Refining a helical minibinder against an ester cyclase

The target was an ester cyclase from a bacterium of the Terrabacteria group. Its binding site spanned several strands, a helix near the C-terminus and the neighbouring loops, against which a 72-residue minibinder laid two helices.

Target sequence: MSVEENKAILRHKHVEELFNKGNLAVADEIISPDYVYHRAAGEVKGPEGVKQMVTTLRTAFPDVHFTIEDIVAEGENVAVRYTWTGIHRGEYMGIAPTGKQINMPMAGFYRFVGGKEVEVVTYSDMLNFFQQLGVSPPGQ

Starting binder sequence: GMTPAERKRVKELRAEMSRLGKELAKVADQILKANKEGAPPERMEELFAKYSAIEKEFHQAQYEFALILANN

All structures and effects on binding described here were predicted by computer, and none was measured in a laboratory. Each step applied one or two changes to the template, meaning the best binder so far, and only an improvement was carried forward.

The first step was Phe58Glu, in the binder's second helix, where the phenylalanine had rested on the target's Phe109, Val121 and Tyr123. The change was predicted to make the binder bind worse. Glutamate only grazed target Val121 and Thr122, and its negative charge probably suited this largely nonpolar strand surface poorly.

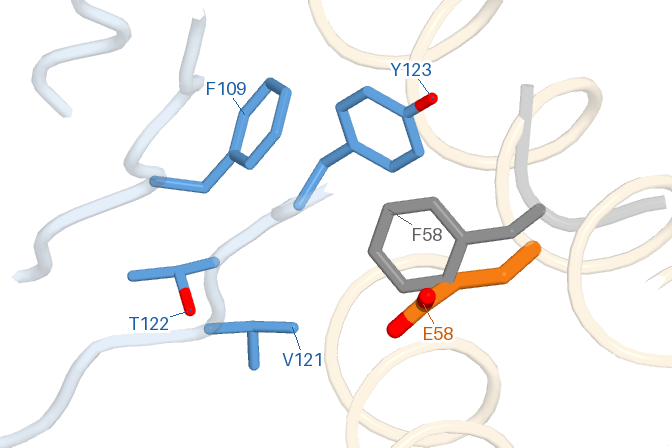
Phe58Glu is shown with the old side chain in gray, the new one in orange, and target Phe109, Val121, Thr122 and Tyr123 in blue. In every panel, a dashed line is a polar contact in that particular model; the description keeps to bonds found in a majority of the models.

Leu69Tyr altered the end of the same helix, where leucine had fitted against target Val72, Glu74, Asn77 and Val78. Following this change, the modelled complex was far less stable. Tyrosine kept only the Asn77 contact, and binder Arg14 lost its hydrogen bonds to the target backbone. The larger, rigid ring may have disturbed the seating of both helices.

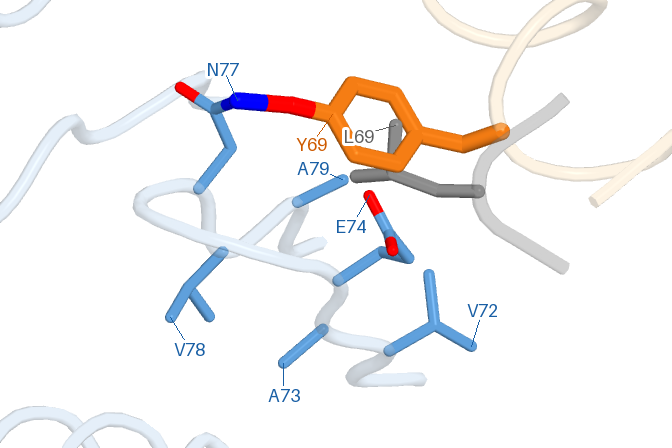
Leu69Tyr is shown beside target Val72, Glu74, Asn77 and Val78.

The next step paired Glu45Asp with Phe58Lys. Binder Glu45 had touched target Pro138 and hydrogen-bonded to the Gly139 backbone, while binder Phe58 covered its nonpolar patch. When the pair was tried, predicted binding held about steady, so the template stayed. Aspartate kept only Pro138, and lysine bonded to the backbone of target Thr122, perhaps offsetting the lost ring packing.

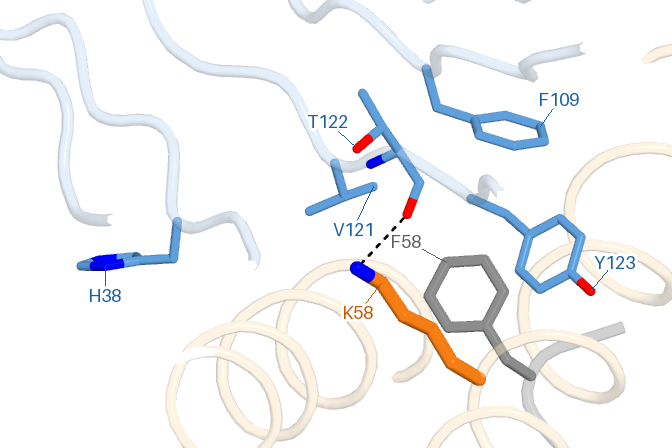
Phe58Lys is shown with target Phe109, Val121, Thr122 and Tyr123.

Ala25Gln lengthened a side chain in the binder's first helix that had touched Ala40 in a target loop. With glutamine in place, the binder outperformed the template in the prediction and replaced it. Glutamine kept the contact and added a hydrogen bond to the Ala40 backbone. Its amide likely helped by reaching a polar group that a methyl could not engage.

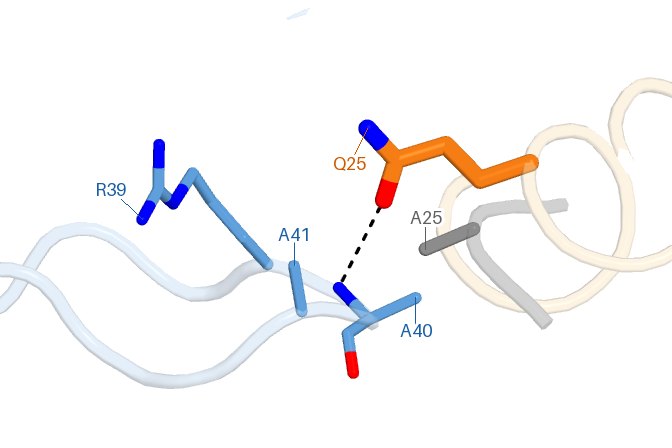
Ala25Gln is shown next to target Arg39, Ala40 and Ala41.

About a turn away, Lys22Phe replaced a binder lysine that lay along target His38, Arg39 and Ala40. This made no real difference to predicted binding and was not kept. The ring touched Arg39 and Ala40 but not His38, apparently offering little that the lysine's long carbon chain had not already supplied.

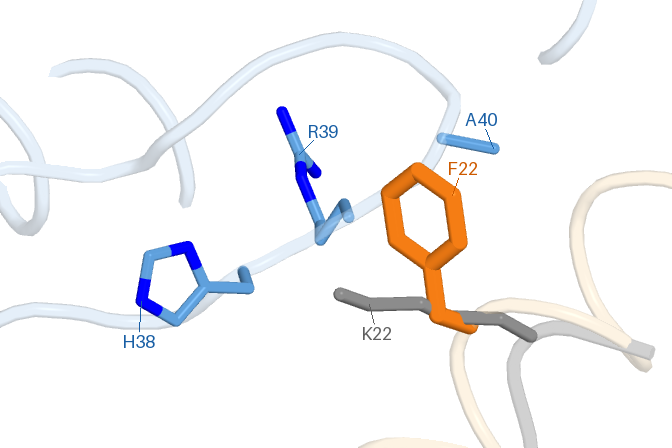
Lys22Phe is shown against target His38, Arg39 and Ala40.

Asn35His came at the end of the binder's first helix, where asparagine had bonded to the backbone of target Val135 and touched Pro137. Following the change, the complex was computed to be more stable, and this design became the template. Histidine leaned on Val135 without the hydrogen bond, while binder Ile31 gained contact with target Phe130 and binder Lys36 bonded to the backbone of target Gly94. A flat ring may have settled better against this nonpolar region.

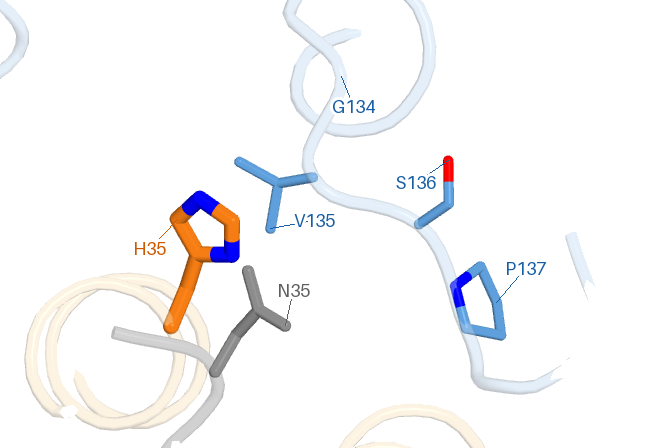
Asn35His is shown with the target loop from Gly134 to Pro137.

Leu24Glu put an acid in the first helix where leucine had met target Tyr123. When it was tried, binding dropped in the model. Glutamate left Tyr123 and merely brushed target Ala40, and binder Gln25 and Tyr51 each lost a hydrogen bond to the target backbone. Trading a hydrophobic contact for a charge with no partner on the target was the likely cost.

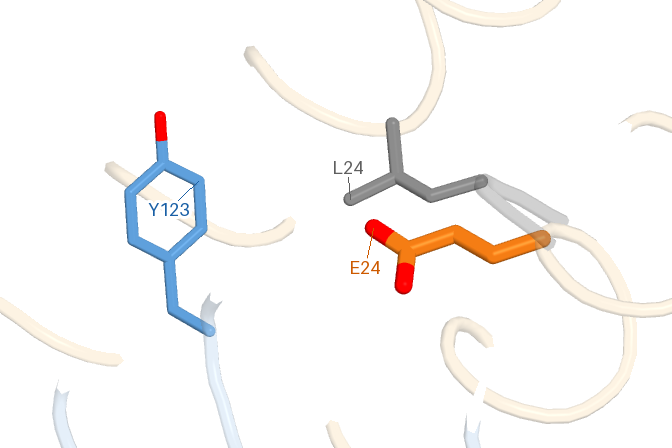
Leu24Glu is shown near target Tyr123.

Ala28Glu and Ala66Thr were made together. Binder Ala28, in the first helix, had sat against target Met126 and Phe130, while Ala66, in the second, scarcely reached target Val72. With both in place, the binder was predicted to outperform the template, and both were carried forward. Glutamate kept the same partners, threonine only skimmed target Val72, Ala79 and Phe109, and binder Glu45 gained contact with target Pro137. These contacts did not clearly explain the gain, and neither change could be credited alone.

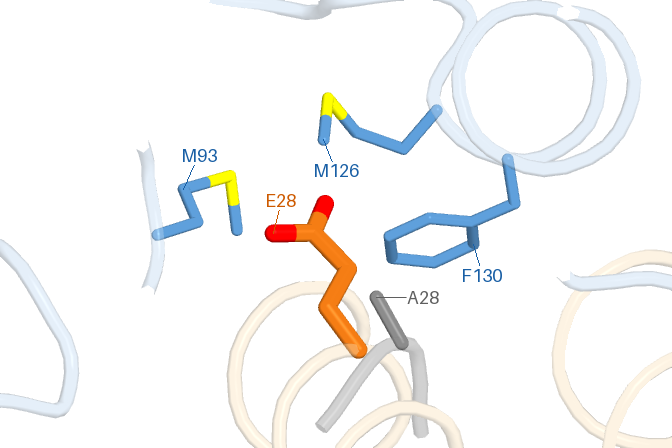
Ala28Glu is shown with target Met93, Met126 and Phe130.

Glu28Ala and His35Asn then restored two starting residues, where glutamate had touched target Met126 and Phe130 and histidine had touched target Val135. The pair was predicted to make the binder bind worse. Alanine held the same partners, but asparagine shifted to target Pro137, and binder Ile31 and Leu32 lost contact with target Phe130 and Met93, respectively. This agreed with a preference for a ring at position 35, though it left the contribution of position 28 unresolved.

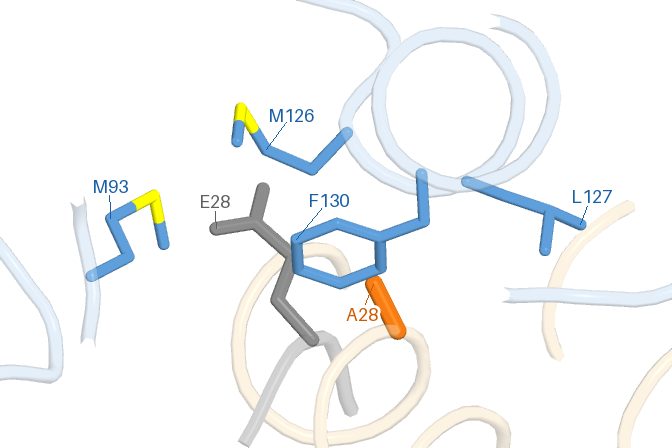
Glu28Ala is shown among target Met93, Met126, Leu127 and Phe130.

Tyr51Ile and Phe58Thr exchanged two rings in the second helix for branched side chains. The tyrosine had lain on target Met126 and Leu127 and bonded to the backbone of Ser124 and Met126, and the phenylalanine had covered target Phe109, Val121 and Tyr123. Following these changes, the modelled complex was less stable. Isoleucine found no lasting contact, and threonine kept only Tyr123. Losing the tyrosine's combined packing and bonding was a plausible cause, but it was never tested alone.

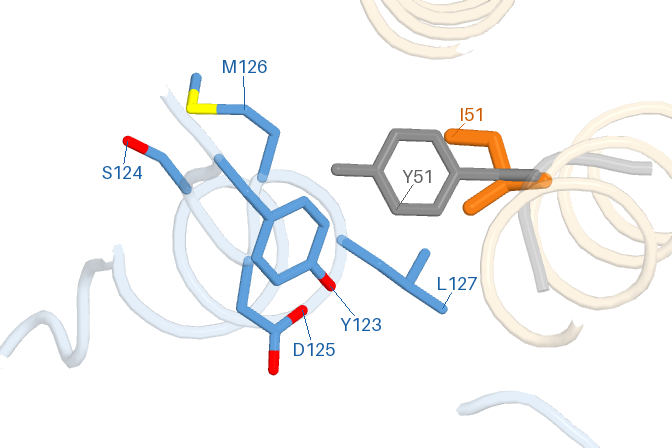
Tyr51Ile is shown alongside target residues Tyr123 to Leu127.

Ser18Asn enlarged a first-helix residue that had hardly reached target His38 and Val121. Once it was tried, computed binding stayed about level, and the template was retained. Asparagine made fuller contact with both and hydrogen-bonded to target Glu119. The new bond may only have repaid the cost of stripping water from the polar groups.

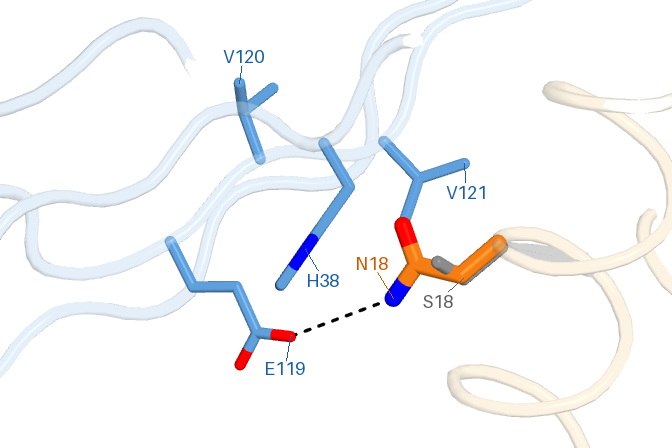
Ser18Asn is shown with target His38, Glu119 and Val121.

Phe58Asn placed a small neutral amide where the binder's ring had met target Phe109, Val121 and Tyr123. With asparagine in place, the binder roughly matched the template in the prediction and did not replace it. Asparagine only grazed Tyr123, but binder His59 now bonded to that tyrosine and binder Gln62 pressed against it. The neighbours seemed able to compensate for the missing ring.

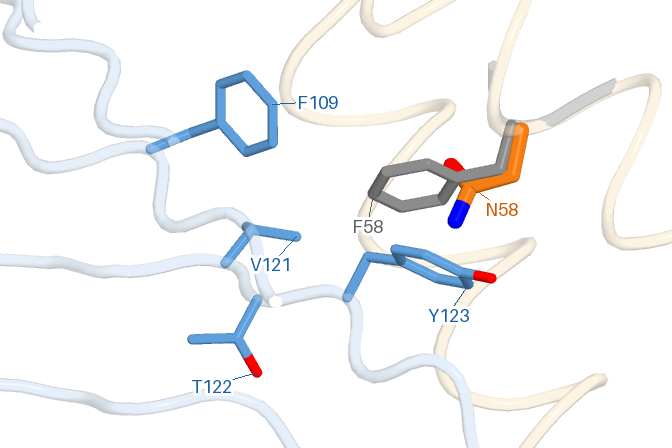
Phe58Asn is shown facing target Phe109, Val121 and Tyr123.

Phe65Leu changed a ring late in the binder's second helix that had rested on target Asn77 and Phe109. It was predicted to make the binder bind far worse. The variant could not be placed reliably on the target, so no new contacts could be read. Since leucine is also hydrophobic, the ring's size or flat shape probably mattered.

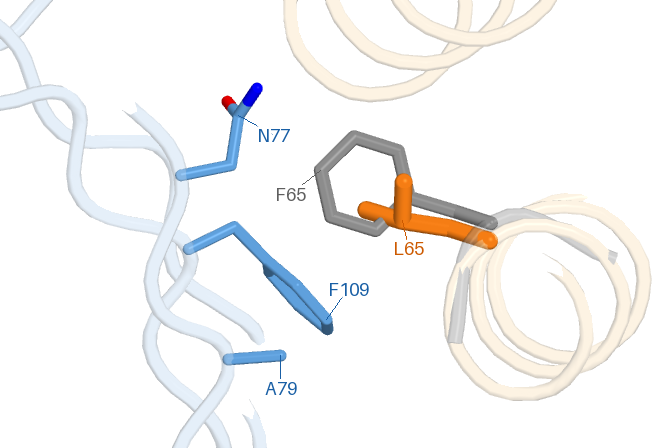
Phe65Leu, laid onto the earlier design's pose, is shown with target Asn77, Ala79 and Phe109.

Phe48Val altered a ring earlier in that helix, which had nestled among target Leu127, Gln131, Ser136 and Pro137. Following the change, the complex was predicted to be about equally stable, and the template stood. Valine touched only Leu127, which suggested that the ring's other contacts added little.

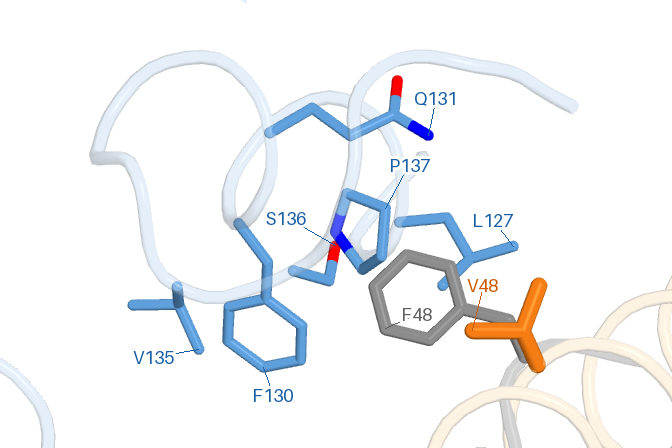
Phe48Val is shown with target Leu127, Gln131, Ser136 and Pro137.

Phe48Ala shortened the same side chain and came with Ala70Gln, at a binder position barely within reach of target Val72. With the pair tried, modelled binding held about steady, and neither was kept. Alanine still touched target Leu127, and glutamine settled against Val72. A large residue at position 48 again seemed dispensable, although the glutamine could have masked a loss.

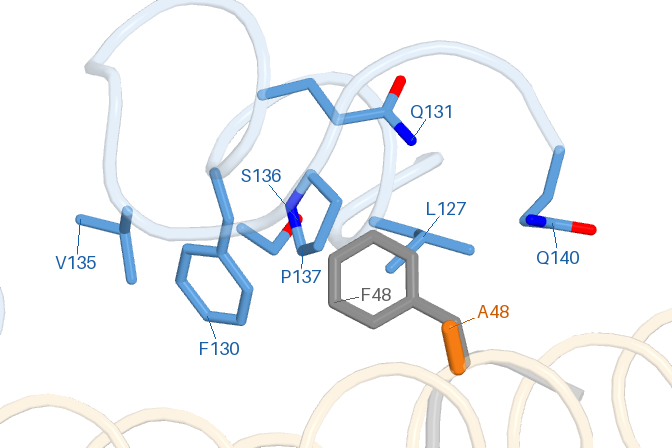
Phe48Ala is shown near target Leu127, Phe130, Gln131 and Pro137.

Phe65Ile put a branched side chain in place of the binder's ring on target Asn77 and Phe109. With isoleucine there, the binder fell far short of the template in the prediction. No trustworthy arrangement of the complex emerged. Together with the leucine result, this suggested that an aliphatic side chain could not stand in for the aromatic face.

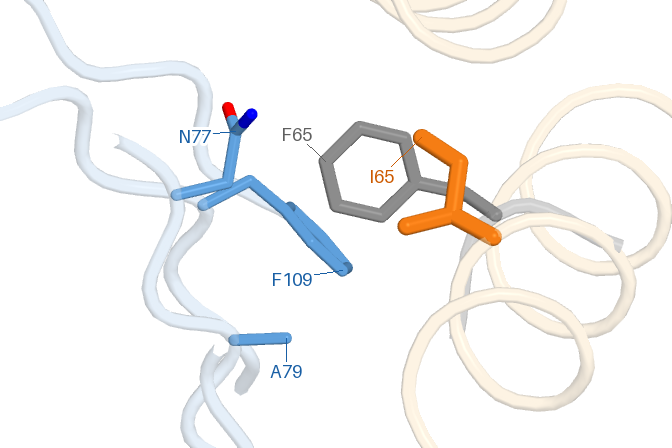
Phe65Ile, overlaid on the earlier design's pose, is shown with target Asn77, Ala79 and Phe109.

Arg14Val replaced a first-helix arginine that had hydrogen-bonded to target Asn77 and the backbone of Phe109 and Tyr110, while lying near the like charge of target Arg111. The change made predicted binding far worse, and the binder's position on the target became uncertain. Valine has neither the reach nor the side-chain donors for those bonds, whose value probably outweighed any charge repulsion.

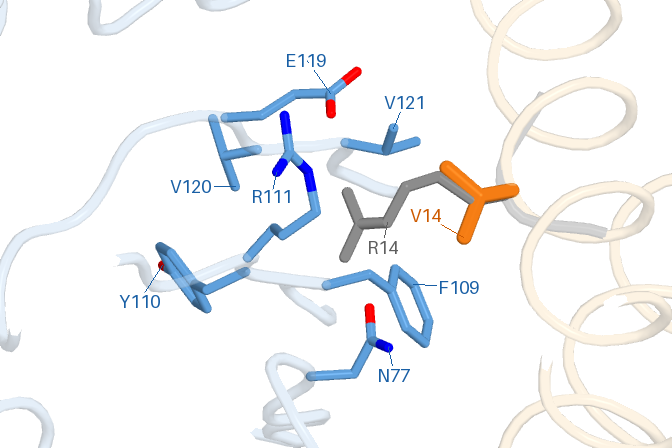
Arg14Val, laid onto the earlier design's pose, is shown with target Asn77, Phe109, Tyr110 and Arg111.

His35Phe swapped the binder's ring on target Val135 for a nonpolar one. Following the swap, the computed complex was about as stable as before, so histidine stayed. Phenylalanine lay against target Gly134 and Val135, supporting the idea that ring packing counted for more here than histidine's polar atoms.

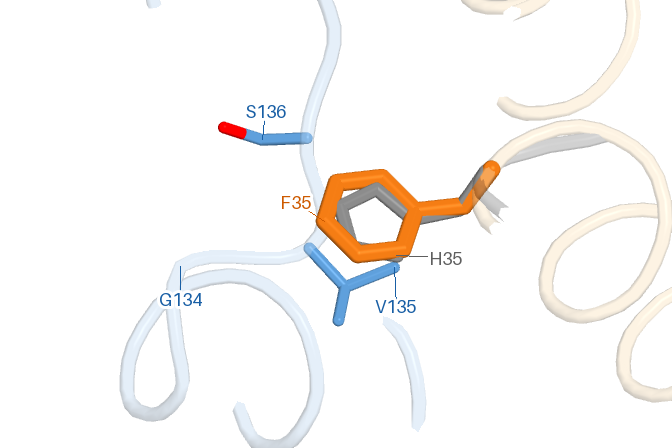
His35Phe is shown beside target Gly134, Val135 and Ser136.

Ser52Ala and Phe58Arg were combined in the second helix, where serine had only brushed target Leu127 and phenylalanine had covered target Phe109, Val121 and Tyr123. When they were tried, predicted binding dropped. Alanine remained marginal, arginine touched Tyr123 and bonded to the backbone of target Thr122, and binder Tyr51 lost its bond to target Met126. The earlier lysine variant had shown similar shifts without a penalty, so the contacts did not explain the drop or assign it to either change.

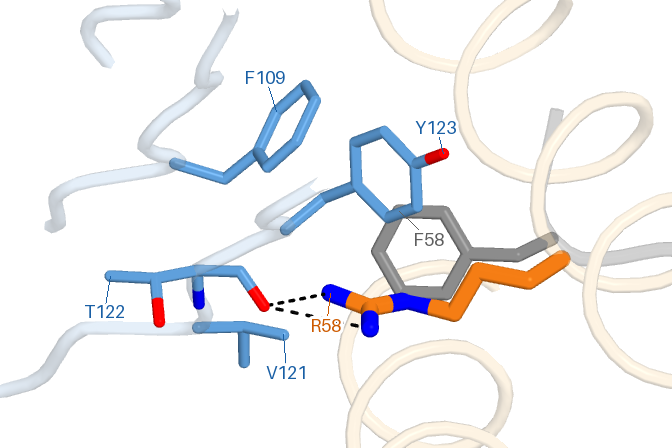
Phe58Arg is shown with target Phe109, Val121, Thr122 and Tyr123.

The best design overall carried Ala25Gln, Ala28Glu, Asn35His and Ala66Thr, and it was predicted to bind far better than the starting binder.

Final binder sequence: GMTPAERKRVKELRAEMSRLGKELQKVEDQILKAHKEGAPPERMEELFAKYSAIEKEFHQAQYEFTLILANN

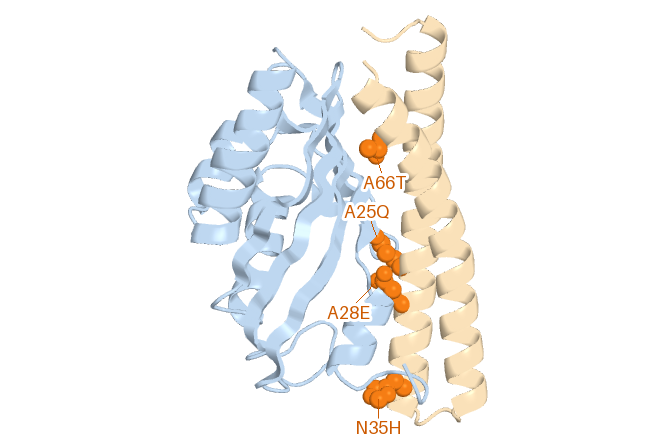
The whole final complex is shown with the target in pale blue, the binder in pale orange, and the side chains that differ from the start as orange spheres.

The predictions favored, above all, a binder anchored on the target strands around Asn77 and Phe109. That meant an arginine at binder position 14 to reach the target backbone, an aromatic ring at 65 and a compact hydrophobic leucine at 69. Valine at 14, leucine or isoleucine at 65, and tyrosine at 69 brought the largest predicted losses. Toward the middle of the interface, the models preferred leucine to an acid at binder position 24, and appeared to favor tyrosine at 51, although that evidence came from a paired change.

The predicted gains came from glutamine at binder position 25, bonding to the backbone of target Ala40, and from a ring at 35 against target Val135, where histidine and phenylalanine served about equally. Binder Glu28 and Thr66 were favored as a pair. Binder position 48 tolerated smaller side chains, and the changes at 18 and 22 brought no advantage. Position 58 accepted asparagine, and lysine within a pair, but the predictions argued against glutamate there and against the pairs containing threonine or arginine.